Picture a lysine on a loop, its positive charge facing outward, with a proline right behind it in the chain and a helix studded with leucines alongside. What should a binder place against a surface that is charged in one spot and greasy in the next? The surface belongs to a two-component system response regulator from Sphingomonas, or perhaps one domain of it, and the binder is a minibinder of 70 residues. Everything below, structures and outcomes alike, is computed; no experiment has yet tested any of it.

Target sequence: MAKKVLVVEDNELNLKLFCDLLRAHDWAAEPVRDGREAVERARAFRPDLIVMDIQMPHVTGYELILALKADAELRRIPIMAVTAYAGRDDEDRIRGAGADAYVSKPISLARFMDSVNRLA

Starting binder sequence: MSEEQRKRILELFRRIERAQAEYAKKNGKPPPLSDTFRYLKEQFPKVEKGKIDADEYEENLRLILQKIEE

This is the structural model for those sequences.
């Protein structure tokens, strides 16, 4: 029985690549390109993991992490943050919002999958 | 994008293609992410025109190569 992952990413190429990588590792990946839909899509899809790009238009991944972790039903879903921000302060802020893992860009396959597997 | 970055991206295409051929020969089956790579190559003109971020595009190619070669 495949575990479910919701991937929130506004860049179409990144979204396709992340979903295809996760599917190659036996995950059922659900893409969300518009971050404004992320909370509703998480509620409907009921993922076992959320992969969240922090830098998006209209709503940041930081704001989405806060919203997800404030929700009584959704806060138990592990969140892996993916971000171009690489500094210690950025990581602390993202983890402070409730992210359960943090992976900086550029993505290495090993770190990406290690984080996914730790949270599963 | 810079001429240096263009050269790196074109070399990544060649490296991925070589890796795909080696994978197929060694394993007797298609390499992973072949449809994904084909899609990224189709989008390269948009990267050249600045419609797609070239740094992220290059990173995506490197990730594909890593998966094929793991």
């Amino acid at each position: 029985m495949a575990k479910k992952v919701l991937v929130v990413e506004d860049n179409e190429l990144n979204l396709k690549l992340f979903c295809d990588l996760l599917r190659a590792h036996d995950w059922a990946a659900e893409p969300v390109r518009d971050g404004r839909e992320a909370v509703e899509r998480a509620r409907a899809f009921r993922p076992d993991l959320i992969v969240m790009d922090i830098q998006m238009p209209h709503v940041t991944g930081y704001e989405l992490i806060l919203a997800l972790k404030a929700d009584a039903e959704l806060r138990r879903i592990p969140i892996m943050a993916v971000t171009a921000y690489a500094g210690r302060d950025d990581e602390d802020r993202i983890r402070g919002a409730g992210a359960d893992a943090y992976v900086s860009k550029p993505i290495s396959l090993a770190r990406f999958m290690d984080s996914v597997n730790r949270l599963a | 994008m810079s001429e240096e970055q263009r050269k790196r991206i074109l070399e990544l295409f060649r490296r991925i293609e070589r890796a795909q051929a080696e994978y197929a020969k060694k394993n007797g089956k298609p390499p992973p992410l072949s449809d994904t790579f084909r899609y990224l190559k189709e989008q390269f003109p948009k990267v050249e025109k600045g419609k797609i971020d070239a740094d992220e595009y290059e990173e995506n190619l490197r990730l594909i190569l890593q998966k094929i070669e793991e």

The lysine is the target's K105, followed by P106, I107, S108 and L109. The neighbouring helix offers L13, L17 and L21, with the polar or charged E12, K16, D20 and H25 around them. The binder meets this site with its second and third helices and the loops beside them. The template is always the best design so far, and each trial changes it and asks what follows.

Trial 1 swaps a leucine in the binder's third helix for an acid. How would you classify the effect of L63D on interface affinity: enhancing, neutral or detrimental?

Prediction: detrimental, and by a large margin, so the template stays as it was. In the template, L63 rests against the target's L17, I107 and L109. In the model of the mutant, the binder sits differently, and D63 only grazes L109 and A110. A likely reason is that a charged side chain is a poor match for a greasy pocket.

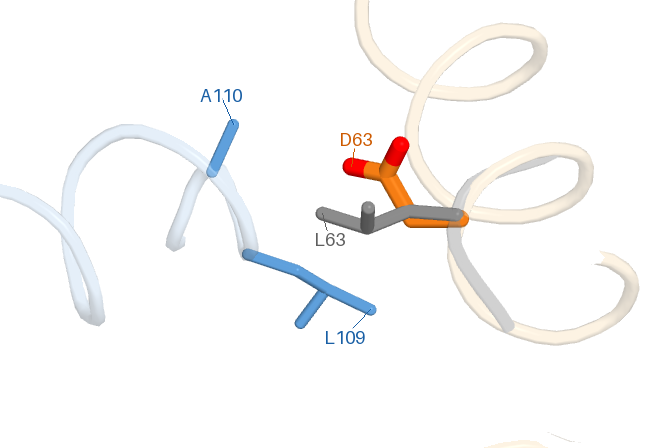
Close-up of L63D near the target's L109 and A110, with the old binder laid onto the new pose; the old side chain is gray, the new one orange and the target's residues blue. In every panel, a dashed line is a polar contact in that particular model; only those that persist from model to model count as bonds in the text.

Trial 2 moves to the binder's second helix. Which direction does the affinity for the target move with L40H?

Prediction: strongly upward, and H40 joins the template. L40 has no steady contact with the target, whereas H40 packs against the target's L13. The new contact probably helps, though a single contact hardly accounts for so large a gain.

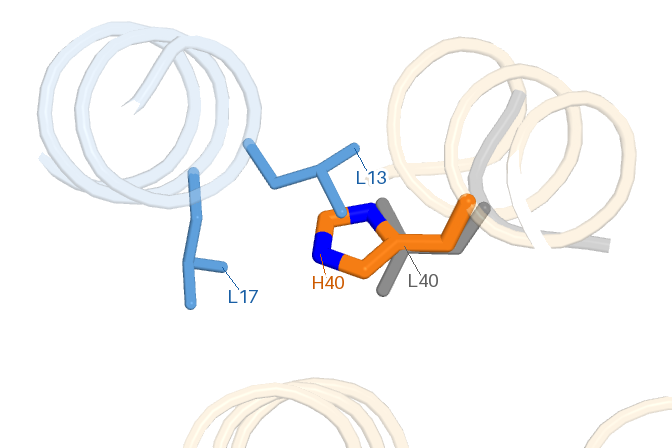
Close-up of L40H, with the target's L13 and L17.

Trial 3 makes four mutations together: L33F + Y39D + K67S + E70T. Is the binder likely to become stickier toward the target?

Prediction: no, far less sticky, and the template holds. F33, in a loop, keeps the target's D20 and adds L21. In helix 2, Y39 had hydrogen-bonded to E12 and packed on E12, L13 and K16; D39 has only a salt bridge with K16. In helix 3, K67 had reached L21, H25 and L109, while S67 merely skims L21 and L109. T70, near the end of the chain, also loosens its hold on L109. The shorter side chains may leave gaps, but the trial cannot say which mutation matters most.

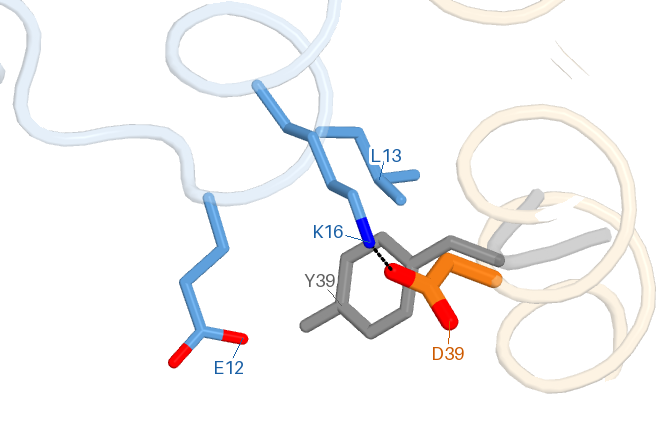
Close-up of Y39D, with the target's E12, L13 and K16.

Trial 4 stays within helix 3 of the binder. Classify the combined effect of E56H + E59V + N60W + I64L on the interface: enhancing, neutral or detrimental?

Prediction: detrimental, heavily so, and the template is kept. There, E56 hydrogen-bonds to the target's N14 and forms a salt bridge with K105, E59 packs on P106, N60 hydrogen-bonds to N14 and packs on L17, and I64 also packs on L17. For the mutant, the model cannot settle on a reliable arrangement, so there are no new contacts to interpret and no single mutation to blame.

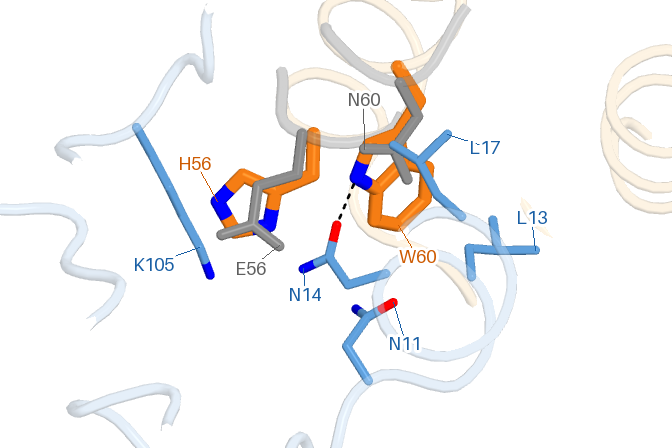
Close-up of N60W and E56H, with the target's N11, L13, N14, L17 and K105.

Trial 5 looks at a lysine in helix 2. Which way does affinity go with K49A?

Prediction: nowhere; it stays put, and the template is retained. Neither K49 nor A49 has a steady contact with the target. Trading a long charged side chain for a tiny one probably matters little where nothing is being touched.

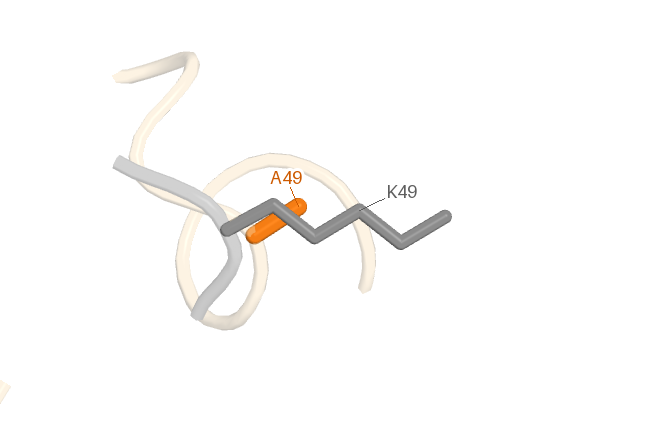
Close-up of K49A, where no target residue is close enough to be drawn.

Trial 6 puts a proline into helix 1, near the start of the binder. Is E3P likely to make the binder stickier?

Prediction: no, about as sticky as before, so the template does not change. E3 has no steady contact with the target, and neither does P3. The interface seems indifferent to this position, presumably because it lies away from the target.

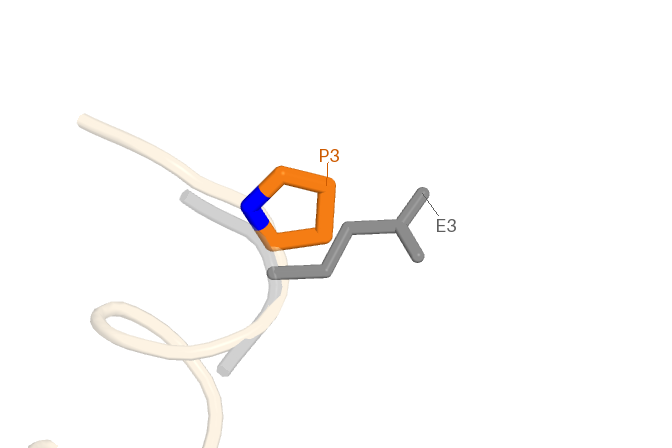
Close-up of E3P, where no target residue is close enough to be drawn.

Trial 7 takes one mutation from trial 3 and tests it alone. How do you classify L33F?

Prediction: detrimental, by a wide margin; the template remains. This is a curious one, because F33 touches more of the target than L33 does: L17, D20, L21 and A24, where the leucine has D20 alone. Elsewhere, however, the binder's L63 loses L21, and Q66 loses its hydrogen bond to the backbone of L109. Perhaps the bulkier ring disturbs its neighbours. At any rate, L33F alone is enough for a large predicted loss, which casts new light on trial 3.

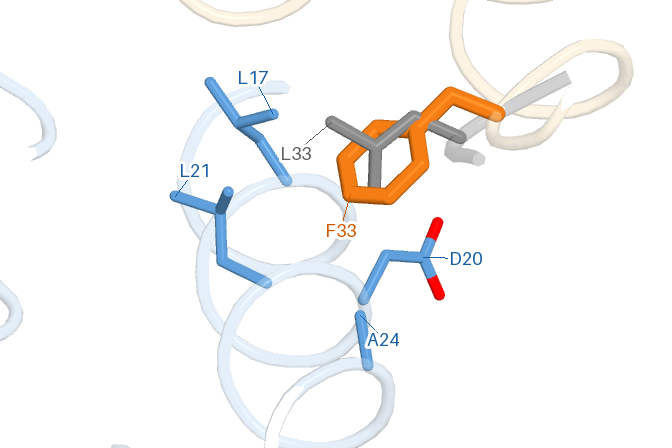
Close-up of L33F, with the target's L17, D20, L21 and A24.

Trial 8 tries another aromatic at that position, in company: L33Y + D35E + E59L + K67L. Which direction does affinity take?

Prediction: sharply downward, with the template unchanged. Y33 gains the target's L21 and A24 beside D20. E35, in helix 2, grazes K16 just as D35 did, and L59 still packs on P106. L67 keeps L21 and L109 but gives up H25, hydrogen bond included, as might be expected of a side chain with no polar group. Q66 also loses its contacts with L109. The four mutations cannot be separated.

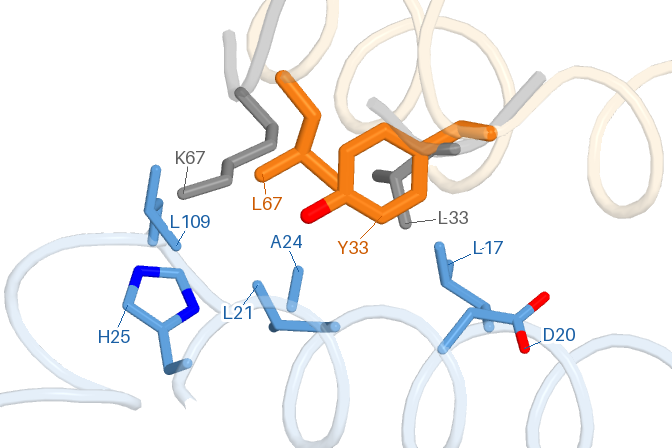
Close-up of K67L and L33Y, with the target's L17, D20, L21, A24, H25 and L109.

Trial 9 combines L33W + Y39N + Q66R + E70R. Is this binder likely to be stickier?

Prediction: no, much less sticky, and the template stands. Its L33 touches the target's D20, Y39 engages E12, L13 and K16, and both Q66 and E70 pack on L109, with Q66 also hydrogen-bonding to that residue's backbone. The model finds no dependable placement for the mutant, so what replaces those contacts is unknown, as is each mutation's share.

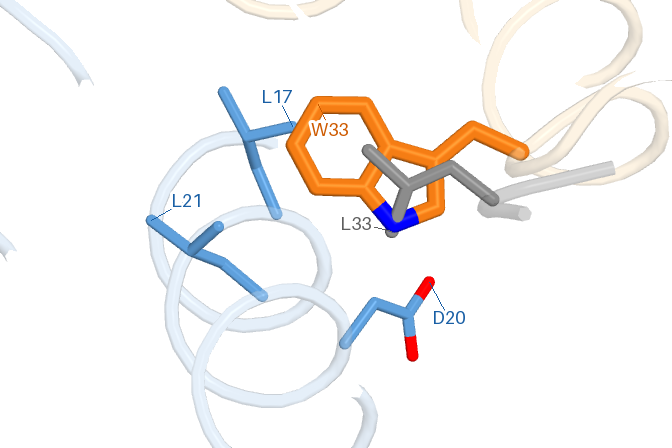
Close-up of L33W, with the target's L17, D20 and L21.

Trial 10 alters charge and size together: D35N + E56K + Y57L + E59D. Enhancing, neutral or detrimental?

Prediction: detrimental, again by a lot, and the template carries on. K56 loses both the hydrogen bond to the target's N14 and the salt bridge with K105, packing on N11 instead. L57, in helix 3, still covers L13 as Y57 did. D59 hardly reaches P106, and N35 grazes K16 as before. There are gains too, including a salt bridge from the binder's K46 to E12. A positive charge at 56 plausibly suits K105 badly, but this bundle does not prove it.

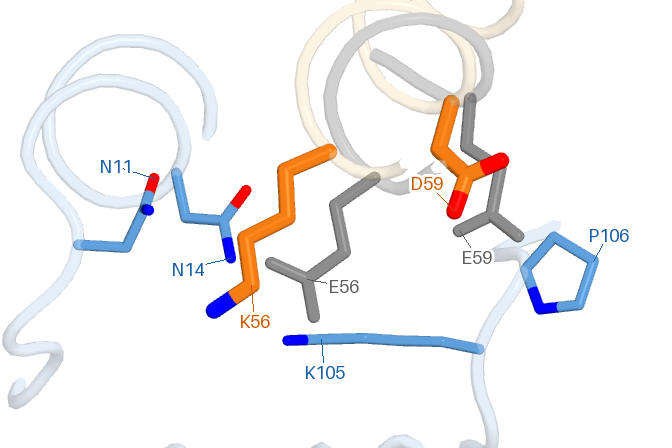
Close-up of E56K and E59D, with the target's N11, N14, K105 and P106.

Trial 11 trims one greasy side chain to a slightly smaller one. Which direction does affinity move with I52V?

Prediction: neither up nor down, and the template is left alone. From its loop, V52 packs on the target's L13 just as I52 does. The binder's L63 loses L21 in this model, yet the outcome does not shift, so that loss by itself need not be costly. Both side chains are greasy and similar in size, which probably explains the tie.

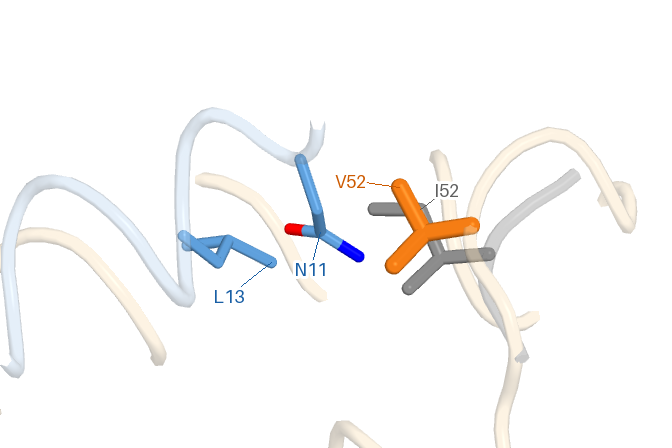
Close-up of I52V, with the target's N11 and L13.

Trial 12 tests charge at position 56 with nothing else altered. Is E56R likely to make the binder stickier toward the target?

Prediction: no, plainly less sticky, so the template keeps its glutamate. R56 still hydrogen-bonds to the target's N14, but the salt bridge with K105 is gone and two positive charges now sit close together. New contacts from the binder's E59 to the backbone of I107, and from L63 to S108, do not rescue it. Repulsion between like charges is the natural inference.

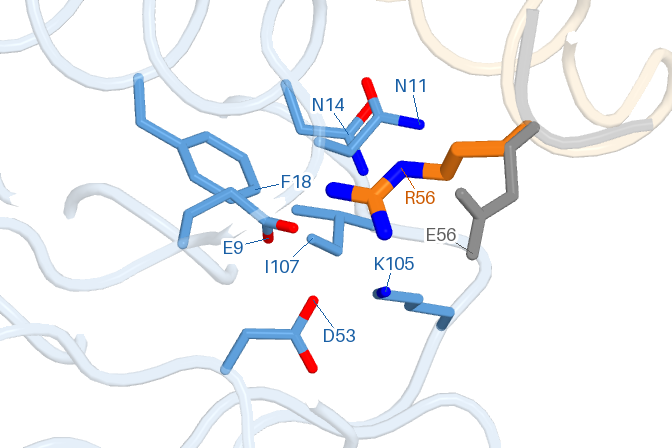
Close-up of E56R, with the target's E9, N11, N14, F18, D53, K105 and I107.

Trial 13 asks about E59K + I64L + K67E + E70A. How would you classify the set?

Prediction: detrimental, and strongly; the template survives. Oddly, most contacts persist. K59 packs on the target's P106, L64 on L17, and E67 keeps L21, L109 and the hydrogen bond to H25. The direct losses are E70's contact with L109 and L63's with L21. Those contacts do not explain so large a drop, and the trial does not identify a culprit.

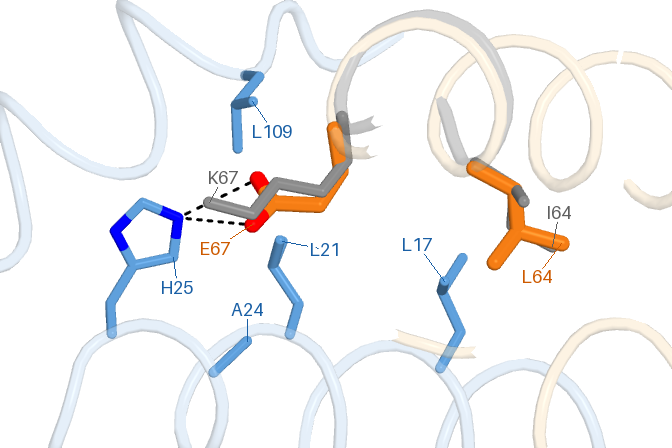
Close-up of K67E and I64L, with the target's L17, L21, A24, H25 and L109.

Trial 14 enlarges several side chains: H40M + I52F + L63F + E70I. Where does affinity head?

Prediction: far downward, and the template is not replaced. The whole binder shifts. M40 packs on the target's L17 rather than L13, F52 adds N11 to L13, F63 gives up L17 and I107 while meeting A110, and I70 touches nothing steadily. The binder's Y39 and E56 lose their hydrogen bonds to E12 and N14. Extra bulk may be what forces the shift, though four mutations share the blame.

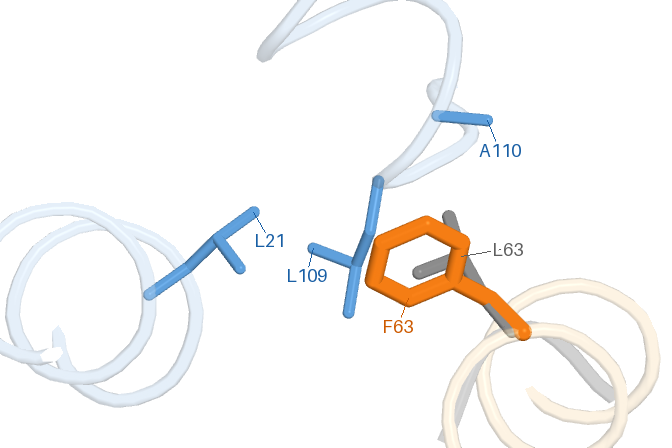
Close-up of L63F, with the target's L21, L109 and A110 and the old binder laid onto the new pose.

Trial 15 groups A24M + T36S + E59N + K67A. Stickier or not?

Prediction: not stickier but plainly less so, and the template endures. The binder's M24, in helix 1, touches nothing steadily, like A24 before it. S36 keeps T36's packing on the target's L17 and its hydrogen bond to D20, and N59 still packs on P106. The clearest change is at 67, where alanine is too short to do the lysine's work: L21 and H25 are lost and L109 is only brushed. That is suggestive, not isolated.

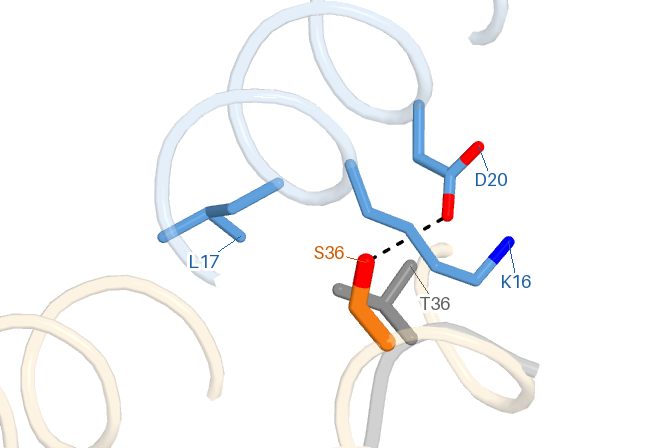
Close-up of T36S, with the target's K16, L17 and D20.

Trial 16 brings N59 back in different company: Y39L + E59N + L63V + Q66D. Classify the effect: enhancing, neutral or detrimental?

Prediction: enhancing, by a clear step, and all four mutations enter the template. L39 holds the target's E12, L13 and K16 by packing, without the tyrosine's hydrogen bond. N59 packs on P106 and adds a hydrogen bond to the backbone of I107. V63 keeps every contact L63 had, and D66 still packs on L109 despite losing its backbone hydrogen bond. The binder's Q43 also gains a hydrogen bond to E12. The added polar contacts may help, but the credit belongs to the group.

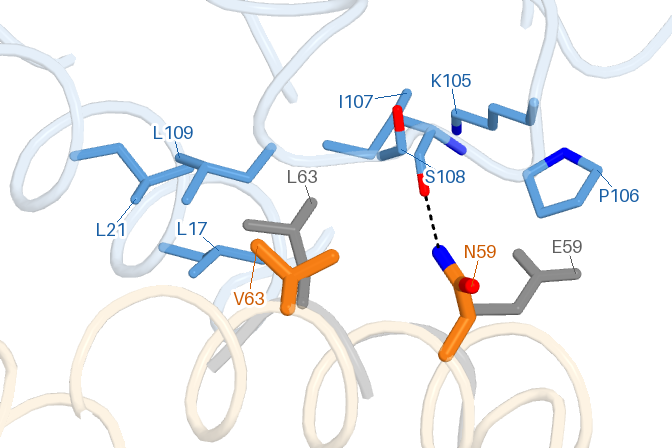
Close-up of L63V and E59N, with the target's L17, L21, K105, P106, I107, S108 and L109.

That makes this last design the overall best, predicted to be far better than the start. It carries L40H + Y39L + E59N + L63V + Q66D.

Final binder sequence: MSEEQRKRILELFRRIERAQAEYAKKNGKPPPLSDTFRLHKEQFPKVEKGKIDADEYENNLRVILDKIEE

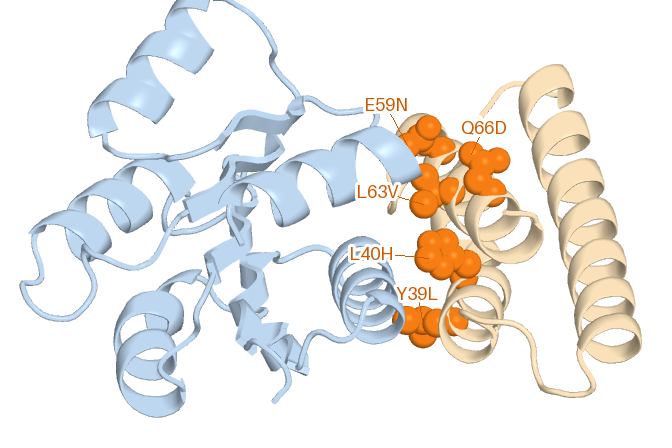
The whole final complex, with the target pale blue, the binder pale orange and the side chains that differ from the start shown as orange spheres.

So what does this target want from a binder? Against its leucines, the predictions favor greasy side chains of moderate size. At binder position 63, leucine and valine both serve, while aspartate alone is heavily penalized and phenylalanine appears only in a failing group. At 33, keep leucine: phenylalanine fails alone despite its extra contacts, and tyrosine and tryptophan fail in groups. At 52, isoleucine and valine are interchangeable. At 40, histidine beats leucine by a wide margin. At 39, leucine belongs to the winning group, while aspartate and asparagine appear only in losing ones.

Opposite K105, the predictions favor an acid at 56. Arginine there is worse by itself, and lysine and histidine fare badly in company. At 36 and 60, threonine and asparagine pair hydrogen bonds to D20 and N14 with packing on L17. At 67, lysine reaches L21, H25 and L109, and every group that replaces it loses, though none isolates it. At 59, asparagine sits in one losing and one winning group, so its own worth stays open, as does that of aspartate at 66.

Above all, avoid placing charge in the greasy pocket, positive charge beside K105, or bulk for its own sake: a side chain that touches more of the target is not necessarily predicted to bind it better.